# Minibinder substitutions against a Cystobacterineae response regulatory domain protein

The target is a response regulatory domain-containing protein from Cystobacterineae, possibly a single domain of it.

Target sequence: MSEIENKIRVLVVDDDVDQLMLVERTLHSYGFEIRTHRSSLGVSNLVRTVMPDLVLLDVNIPALSGDKVLALARNQAPSTTRFILYSASDEARLRSLSLASGADGYISKSVQGESLARKLISIYKKSRLPAASAR

Starting minibinder sequence: SPEAEKVKKELRKVMGEVNELSDGEYAKYLKAMAKALDKAGSNPKKIMEIAYDLRDFSGAVEKELAEKKAAQ

In silico complex, binder last:
């Protein structure tokens, strides 16, 4: 066993309460440390103060879409924080939004449960590769 | 309190300036922030949280615009 407990810290932003509860329960069961937020307001402040390893942002949140929240909030984050869009949008649109926003990844909301956890772990592990070997 | 109302008035002015800077692109977001400011009442902690959010948001908008100009 590792002498250091190393939980992946995730901030999940989604105004859909049912979706948020499902994601929180799933990720908790896979050993993630979860913080939830239900508004586009305050995300930049949370990123700066909480300093999560991953931020999972729903695209469709009121007032400011998640891709725009991501683009602005990443300027307030440590370079190690990875931003992921999580949306029901079709694959082509989600990919386009990810590129335009500078997201580190994107995940369709059709990906749930263990598959979601595995994709997040994969993104996290890629963020920890040395820059010279991460080509 | 009179002090809280002064600060809130100034924050609303900055929200308007950011809205103009961004050509209204973030109007809905800034309106939501103004509504949260109204709900804060005279609570200095909540007002200050909004002030920090606005400062960070304003800085991010300015950086985004500068980056767009540099890419042209």
């Amino acid at each position: 066993m590792s002498e250091i407990e190393n939980k992946i810290r995730v901030l999940v932003v989604d105004d859909d309460v049912d979706q948020l509860m499902l994601v929180e329960r799933t990720l908790h069961s896979y050993g993630f440390e979860i913080r939830t937020h239900r508004s586009s307001l305050g995300v930049s402040n949370l990123v700066r103060t909480v300093m999560p390893d991953l931020v999972l942002l729903d695209v469709n949140i009121p007032a400011l879409s998640g891709d725009k929240v991501l683009a602005l909030a990443r300027n307030q984050a440590p370079s190690t924080t990875r931003f992921i869009l999580y949306s029901a949008s079709d694959e082509a649109r989600l990919r386009s939004l990810s590129l335009a926003s500078g997201a580190d990844g994107y995940i369709s909301k059709s990906v749930q449960g263990e598959s979601l956890a595995r994709k997040l772990i994969s993104i996290y592990k890629k963020s920890r590769l040395p820059a010279a070997s991460a080509r | 309190s009179p002090e809280a109302e002064k600060v809130k008035k100034e924050l609303r002015k900055v929200m308007g300036e950011v809205n103009e800077l961004s050509d209204g692109e973030y109007a809905k977001y800034l309106k939501a922030m103004a509504k949260a400011l109204d709900k804060a009442g005279s609570n200095p902690k909540k007002i200050m949280e909004i002030a920090y959010d606005l400062r960070d948001f304003s800085g991010a908008v300015e950086k985004e615009l500068a980056e767009k100009k540099a890419a042209q």

Every structure and binding outcome here comes from computation rather than experiment.

Design 1. Benchmarked against the starting binder, the p.Asp56Phe and p.Glu64Gln variant ranks about equally for predicted binding. In binder helix 3, Asp56 forms a salt bridge with target Arg48 and rests against target Gln76; phenylalanine keeps only the latter contact. Binder Glu64 only grazes target Leu72, and glutamine finds no lasting partner. A new hydrogen bond from binder Asp53 to the backbone of target Gly42 may offset the lost bridge. The starting binder remains the current lead.

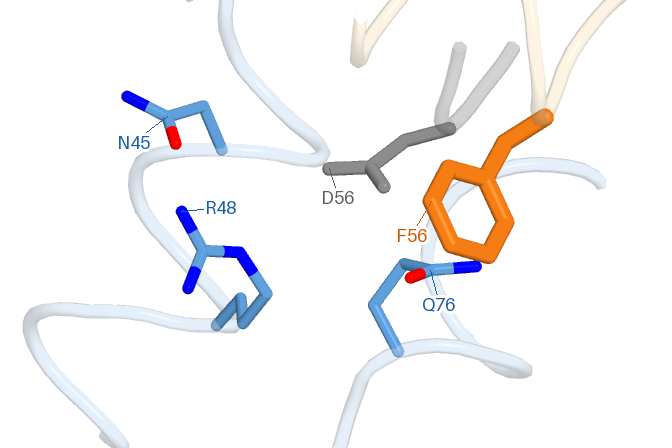
Close-up of p.Asp56Phe, with the old side chain in gray, the new one in orange, and target Asn45, Arg48 and Gln76 in blue. In every panel, a dashed line is a polar contact in that particular model; the discussion ignores those that don't recur across predictions.

Design 2. The variant with p.Asp23Asn and p.Tyr26Lys is predicted to be affinity-lowering. Binder loop position 23 has no stable contact with either side chain. Tyr26, in binder helix 2, lies against target Leu64 and Leu72, and lysine engages neither. Removing an aromatic ring from these hydrophobic residues is the likelier cause, although the substitutions are not tested separately. Neither is kept.

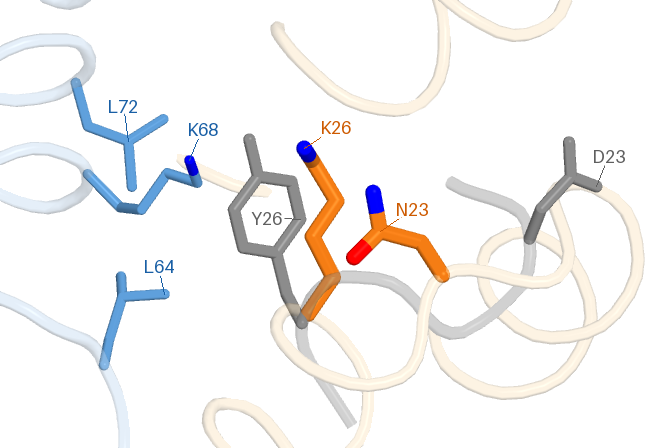
Substitutions p.Tyr26Lys and p.Asp23Asn, with target Leu64, Lys68 and Leu72.

Design 3. The computed annotation for p.Lys28Ile is affinity-neutral. Lys28, in binder helix 2, leans on target Ala63, and isoleucine does the same. This suggests that the contact uses the hydrocarbon part of lysine and does not need its charge. Nearby contacts shift without net benefit, and the current lead is unchanged.

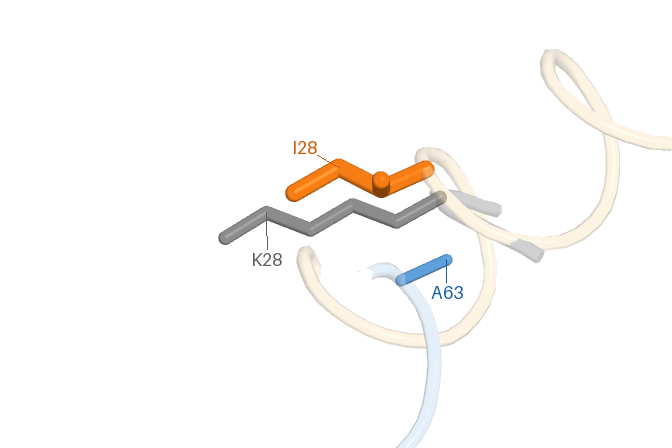
Substitution p.Lys28Ile beside target Ala63.

Design 4. Our model estimates that p.Lys28Trp with p.Val61Ile greatly diminishes binding. Beforehand, binder Lys28 meets target Ala63, while Val61 in binder helix 3 just brushes target Leu72. The variant cannot be placed reliably on the target, so its contacts are unknown. Both substitutions add bulk, making crowding plausible, but neither can be singled out. Both are dropped.

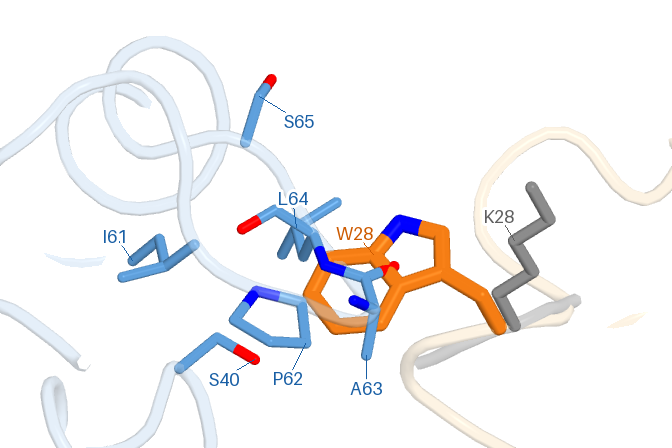
Substitution p.Lys28Trp, overlaid on the earlier design's pose, with target Ser40, Ile61, Pro62, Ala63, Leu64 and Ser65.

Design 5. The binder is altered by p.Tyr29Val, and its predicted grip on the target loosens sharply. Tyr29, in binder helix 2, spans target Ser40, Leu41 and Leu64. With valine, no trustworthy binding arrangement emerges. A short, branched side chain probably cannot bridge these two target loops as the aromatic ring does. The current lead keeps its tyrosine.

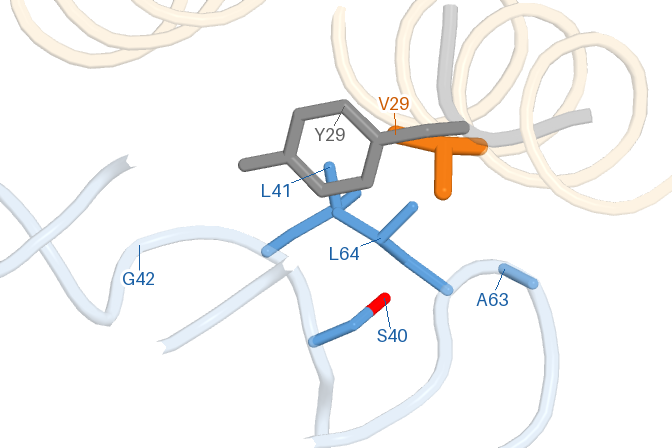
Substitution p.Tyr29Val, with target Ser40, Leu41, Gly42, Ala63 and Leu64.

Design 6. Benchmarked against the current lead, the p.Asn43Asp variant ranks higher for predicted binding. This binder loop position makes no sustained target contact before or after. Elsewhere, binder Glu25 gains packing against target Leu64 and hydrogen bonds to the backbone and side chain of target Ser65, while binder Ala60 eases off target Leu72. The effect appears indirect, and the contacts do not reveal how it arises. This design becomes the current lead.

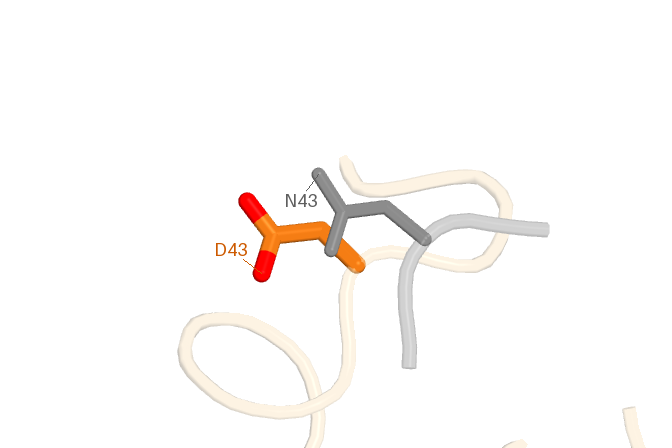
Substitution p.Asn43Asp, with no target residue near enough to draw.

Design 7. Variant p.Tyr52Lys is annotated as affinity-lowering in the prediction. Tyr52, in binder helix 3, lightly touches target Asn45 and Arg48; lysine only skims Arg48. Binder Glu25 also loses its contacts with target Leu64 and Ser65. Placing a positive charge near the arginine may be unfavorable, though such marginal contact is weak evidence. The substitution is not kept.

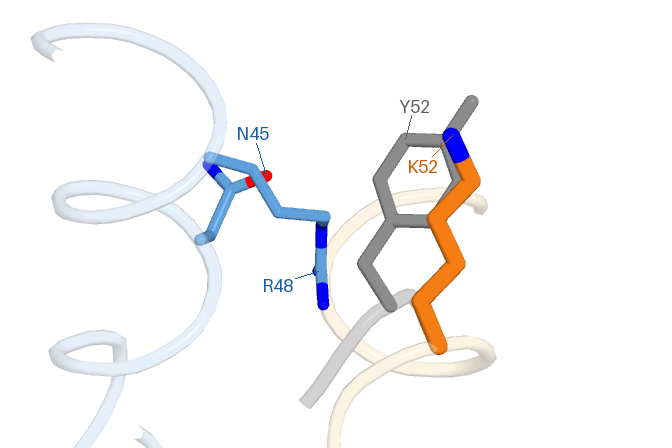
Substitution p.Tyr52Lys, with target Asn45 and Arg48.

Design 8. The computed annotation for p.Ala32Ile is affinity-reducing. Ala32, in binder helix 2, sits against target Leu41, and isoleucine reaches target Ala63 as well. However, binder Glu25 parts from target Leu64 and Ser65. The larger side chain may nudge the helix out of position, so that extra local packing costs contacts farther along. Alanine stays.

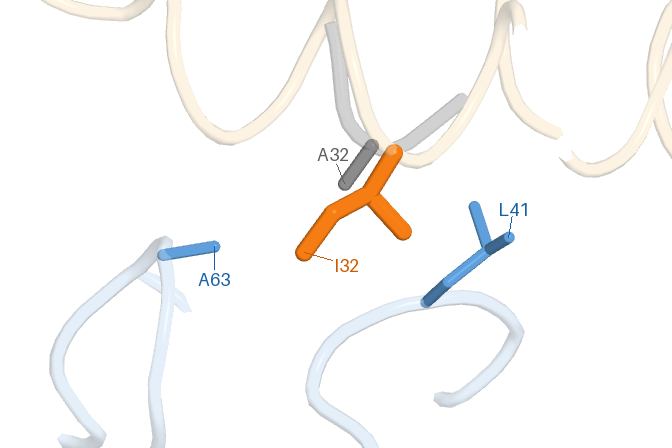
Substitution p.Ala32Ile beside target Leu41 and Ala63.

Design 9. Our model estimates that p.Met33Gly with p.Asp56Pro severely diminishes binding. Met33, in binder helix 2, presses on target Leu41, which glycine hardly reaches. In binder helix 3, proline contacts target Leu72 and Gln76 but lacks the aspartate's salt bridge to Arg48 and hydrogen bond to Gln76. Glycine and proline also tend to destabilize helices, so either or both could be responsible. Neither is carried forward.

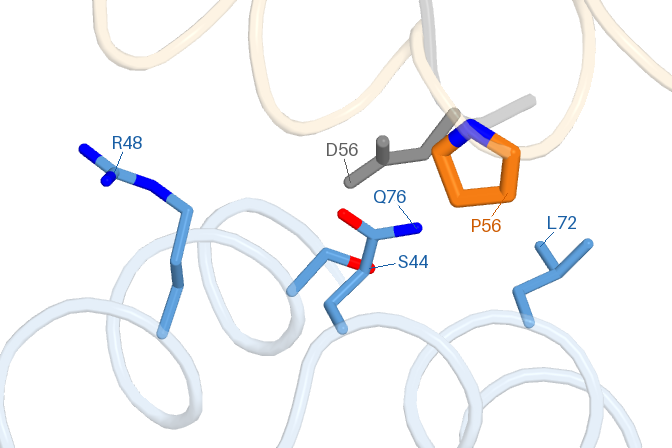
Substitution p.Asp56Pro, with target Ser44, Arg48, Leu72 and Gln76.

Design 10. The binder is altered by p.Glu25Phe, and its modelled grip becomes much looser. Glu25, in binder helix 2, lies against target Leu64 and Lys68, hydrogen-bonds to Ser65 and forms a salt bridge with Lys68. Phenylalanine cannot supply those polar interactions and makes no stable contact. Packing also disappears between binder Lys28 and target Ala63, and between binder Asp56 and target Gln76, suggesting a wider disturbance of the pose. The current lead stands.

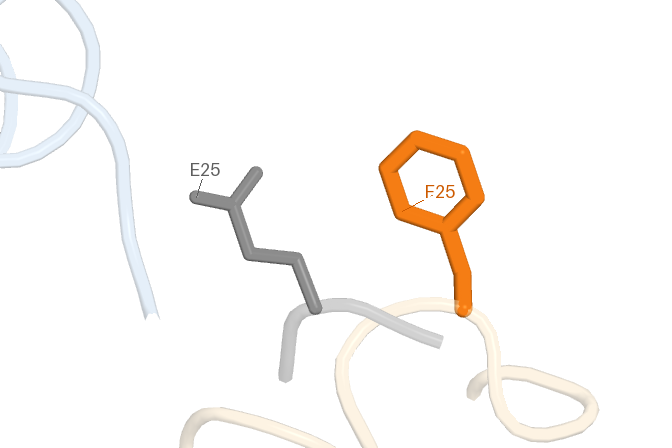
Substitution p.Glu25Phe, with the old binder overlaid on the new pose and no target residue near enough to draw.

Design 11. Benchmarked against the current lead, the p.Ala60Phe variant ranks higher for predicted binding. Ala60, in binder helix 3, scarcely reaches target Leu72, whereas phenylalanine covers both Ala71 and Leu72. The ring probably fills spare room over this hydrophobic patch. Binder Asp23 and Tyr26 also gain contacts with target Lys68, and binder Tyr29 with target Leu72. This design becomes the current lead, carrying p.Asn43Asp and p.Ala60Phe.

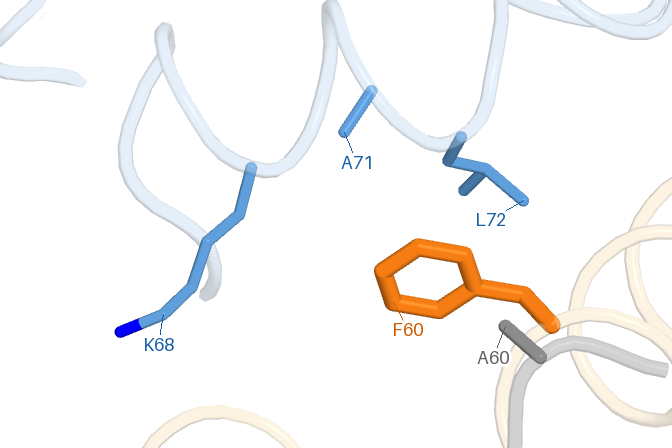
Substitution p.Ala60Phe, with target Lys68, Ala71 and Leu72.

Design 12. Variant p.Glu25Leu is predicted to be affinity-preserving. Leucine gives up the glutamate's hydrogen bonds to target Ser65 and salt bridge to target Lys68, and finds no partner itself. Binder Glu64 now pairs with that lysine, which may compensate. The glutamate at binder position 25 thus seems dispensable here, so the large loss in design 10 may reflect the phenylalanine or the earlier background. The current lead is unchanged.

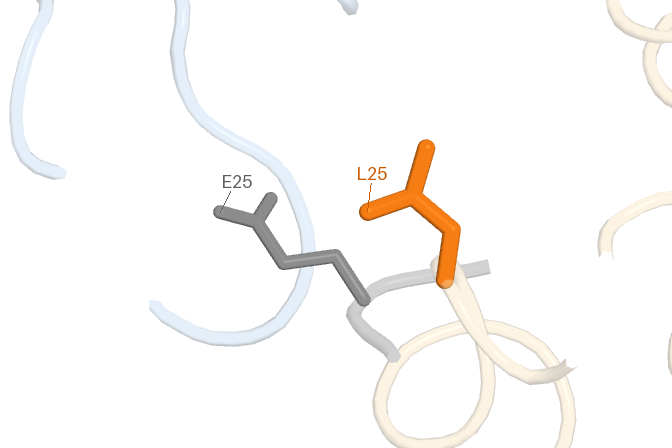
Substitution p.Glu25Leu, with the old binder overlaid on the new pose and no target residue within drawing range.

Design 13. The computed annotation for p.Ile50Val with p.Ala66Lys is affinity-enhancing. Both positions lie in binder helix 3, and neither holds a target contact before or after. Elsewhere, binder Tyr26 and Lys63 gain hydrogen bonds to target Lys68 and Asn75, respectively, and binder Tyr29 reaches target Ala63. Binder Asp23 releases target Lys68, and binder Glu25 releases target Ser65. A subtle reseating of the helices is possible, but neither substitution can be credited alone. Both join the current lead.

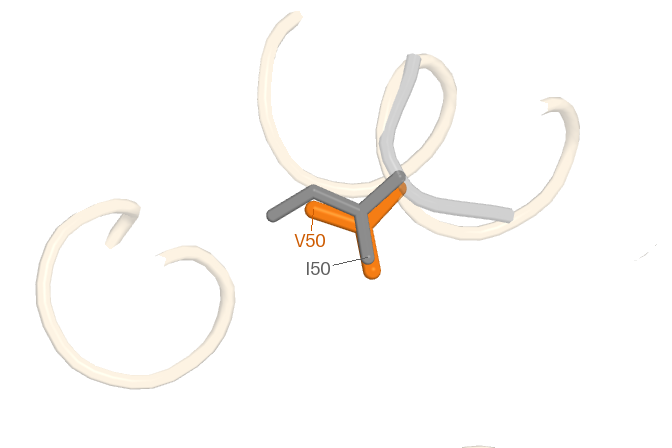
Substitution p.Ile50Val, with no target residue close enough to show.

Design 14. Our model estimates that p.Glu64Tyr diminishes binding. In the current lead, Glu64 of helix 3 forms a salt bridge with target Lys68. Tyrosine makes no lasting contact, and binder Tyr26 loses its hydrogen bond to the same lysine. The negative charge probably matters once the bridge exists, which would fit the tolerance of glutamine in design 1, where there is no such bridge to lose. Glutamate stays.

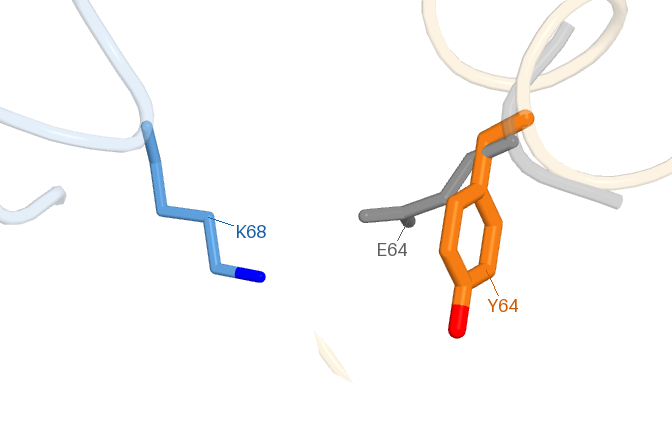
Substitution p.Glu64Tyr, with target Lys68.

Design 15. The binder is altered by p.Asp56Thr, and its predicted grip loosens. Binder Asp56 now hydrogen-bonds to target Ser44 and Gln76 while pairing with target Arg48. Threonine nestles against target Leu72 and Gln76 but makes none of those polar links. The carboxylate appears to suit this site. Its removal may cost less in design 1 because the hydrogen bonds are absent from the starting interface, though that design also carries another substitution. Aspartate is retained.

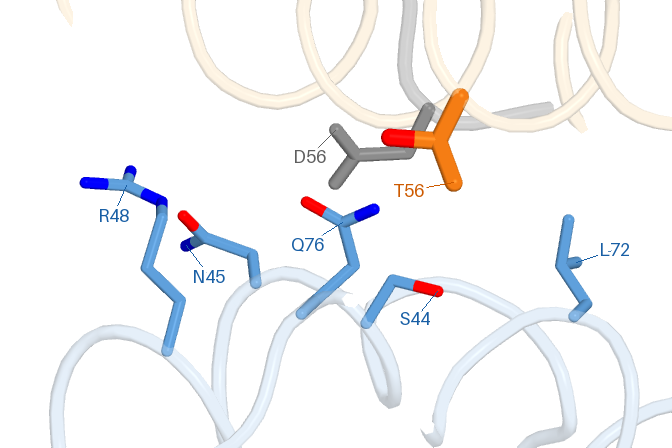
Substitution p.Asp56Thr, with target Ser44, Asn45, Arg48, Leu72 and Gln76.

Design 16. Benchmarked against the current lead, the p.Gly59Gln variant ranks about equally for predicted binding. Gly59, in binder helix 3, has no regular target partner, and glutamine only brushes target Gln76. The position seems to lie at the rim, where a flexible polar side chain fits but adds little. The substitution is not adopted.

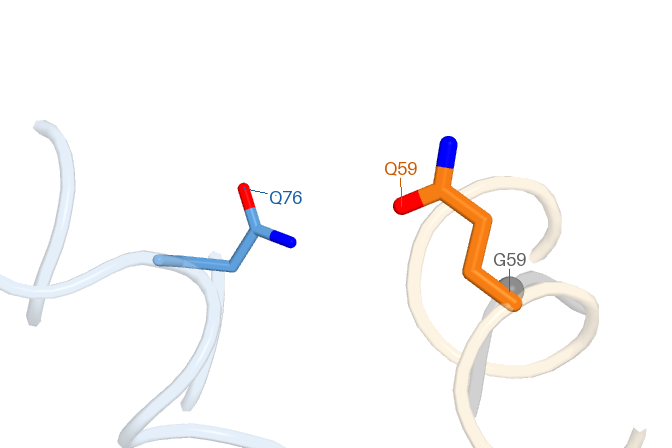
Substitution p.Gly59Gln, with target Gln76.

Design 17. Variant p.Glu25Asp is predicted to be affinity-preserving. In the current lead, binder Glu25 makes only glancing contact with target Lys68, and the shorter aspartate has no persistent contact. Presumably little is left to lose, since binder Tyr26 and Glu64 already engage that lysine. The current lead is unchanged.

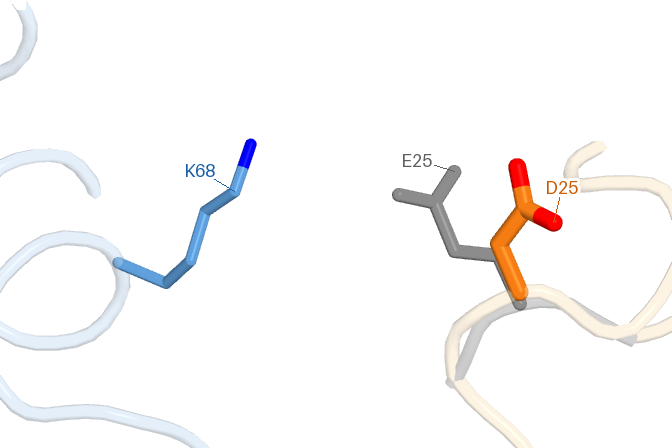
Substitution p.Glu25Asp, with target Lys68.

Design 18. The computed annotation for p.Ala32Thr with p.Phe60Leu is affinity-reducing. Binder Ala32 only skims target Leu41 and Ala63, while threonine settles against Leu41. At binder position 60, leucine keeps target Leu72 but loses Ala71. Binder Lys63 also loses its hydrogen bond to target Asn75, though binder Glu49 and Asp53 gain bonds to target Asn45. Reduced coverage at 60 and added bulk at 32 are both plausible causes, given designs 11 and 8. Neither substitution is kept.

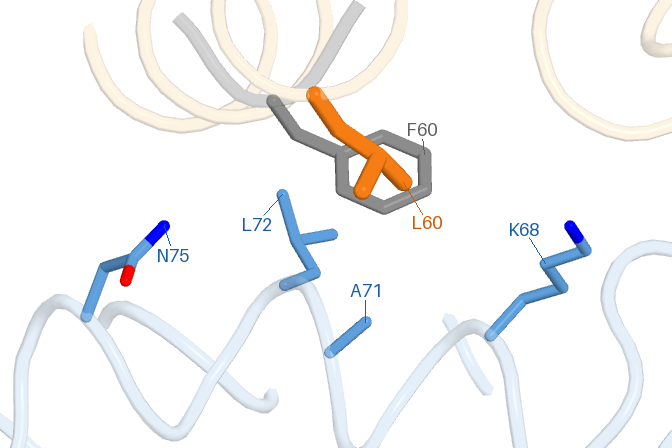
Substitution p.Phe60Leu, with target Lys68, Ala71, Leu72 and Asn75.

The best overall is design 13, carrying p.Asn43Asp, p.Ile50Val, p.Ala60Phe and p.Ala66Lys. It ranks far above the starting binder for predicted binding, and its interface is modelled with confidence.

Final sequence: SPEAEKVKKELRKVMGEVNELSDGEYAKYLKAMAKALDKAGSDPKKIMEVAYDLRDFSGFVEKELKEKKAAQ

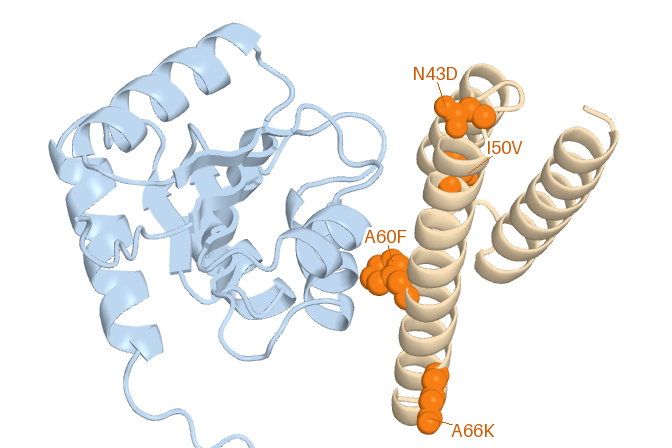
The whole final complex, with the target in pale blue, the binder in pale orange, and side chains that differ from the start as orange spheres.

The predictions favor a binder that covers the target's hydrophobic surface with large side chains, mostly aromatic. From binder helix 2, Tyr26 meets target Leu64, Tyr29 spans target Ser40, Leu41, Ala63 and Leu64, and Met33 rests on target Leu41. From binder helix 3, Phe57 contacts target Leu72, and Phe60 covers target Ala71 and Leu72. Binder position 28 accepts lysine or isoleucine against target Ala63, while position 32 fares best as a small alanine.

Around this core, the predictions favor matched polar partners: binder Asp56 for target Ser44, Arg48 and Gln76, binder Glu64 and Tyr26 for target Lys68, and binder Lys63 for target Asn75. Binder Asp43 and the Val50 and Lys66 pair are also favored, apparently through indirect effects.

The predictions disfavor valine at binder position 29, isoleucine at 32, lysine at 52, threonine at 56 and tyrosine at 64. Position 25 tolerates leucine or aspartate in later leads, but phenylalanine fares badly where it is tried. Paired substitutions also caution, less conclusively, against lysine at 26, added bulk at 28 and 61, a smaller side chain at 60, and glycine or proline in place of helical residues that contact the target.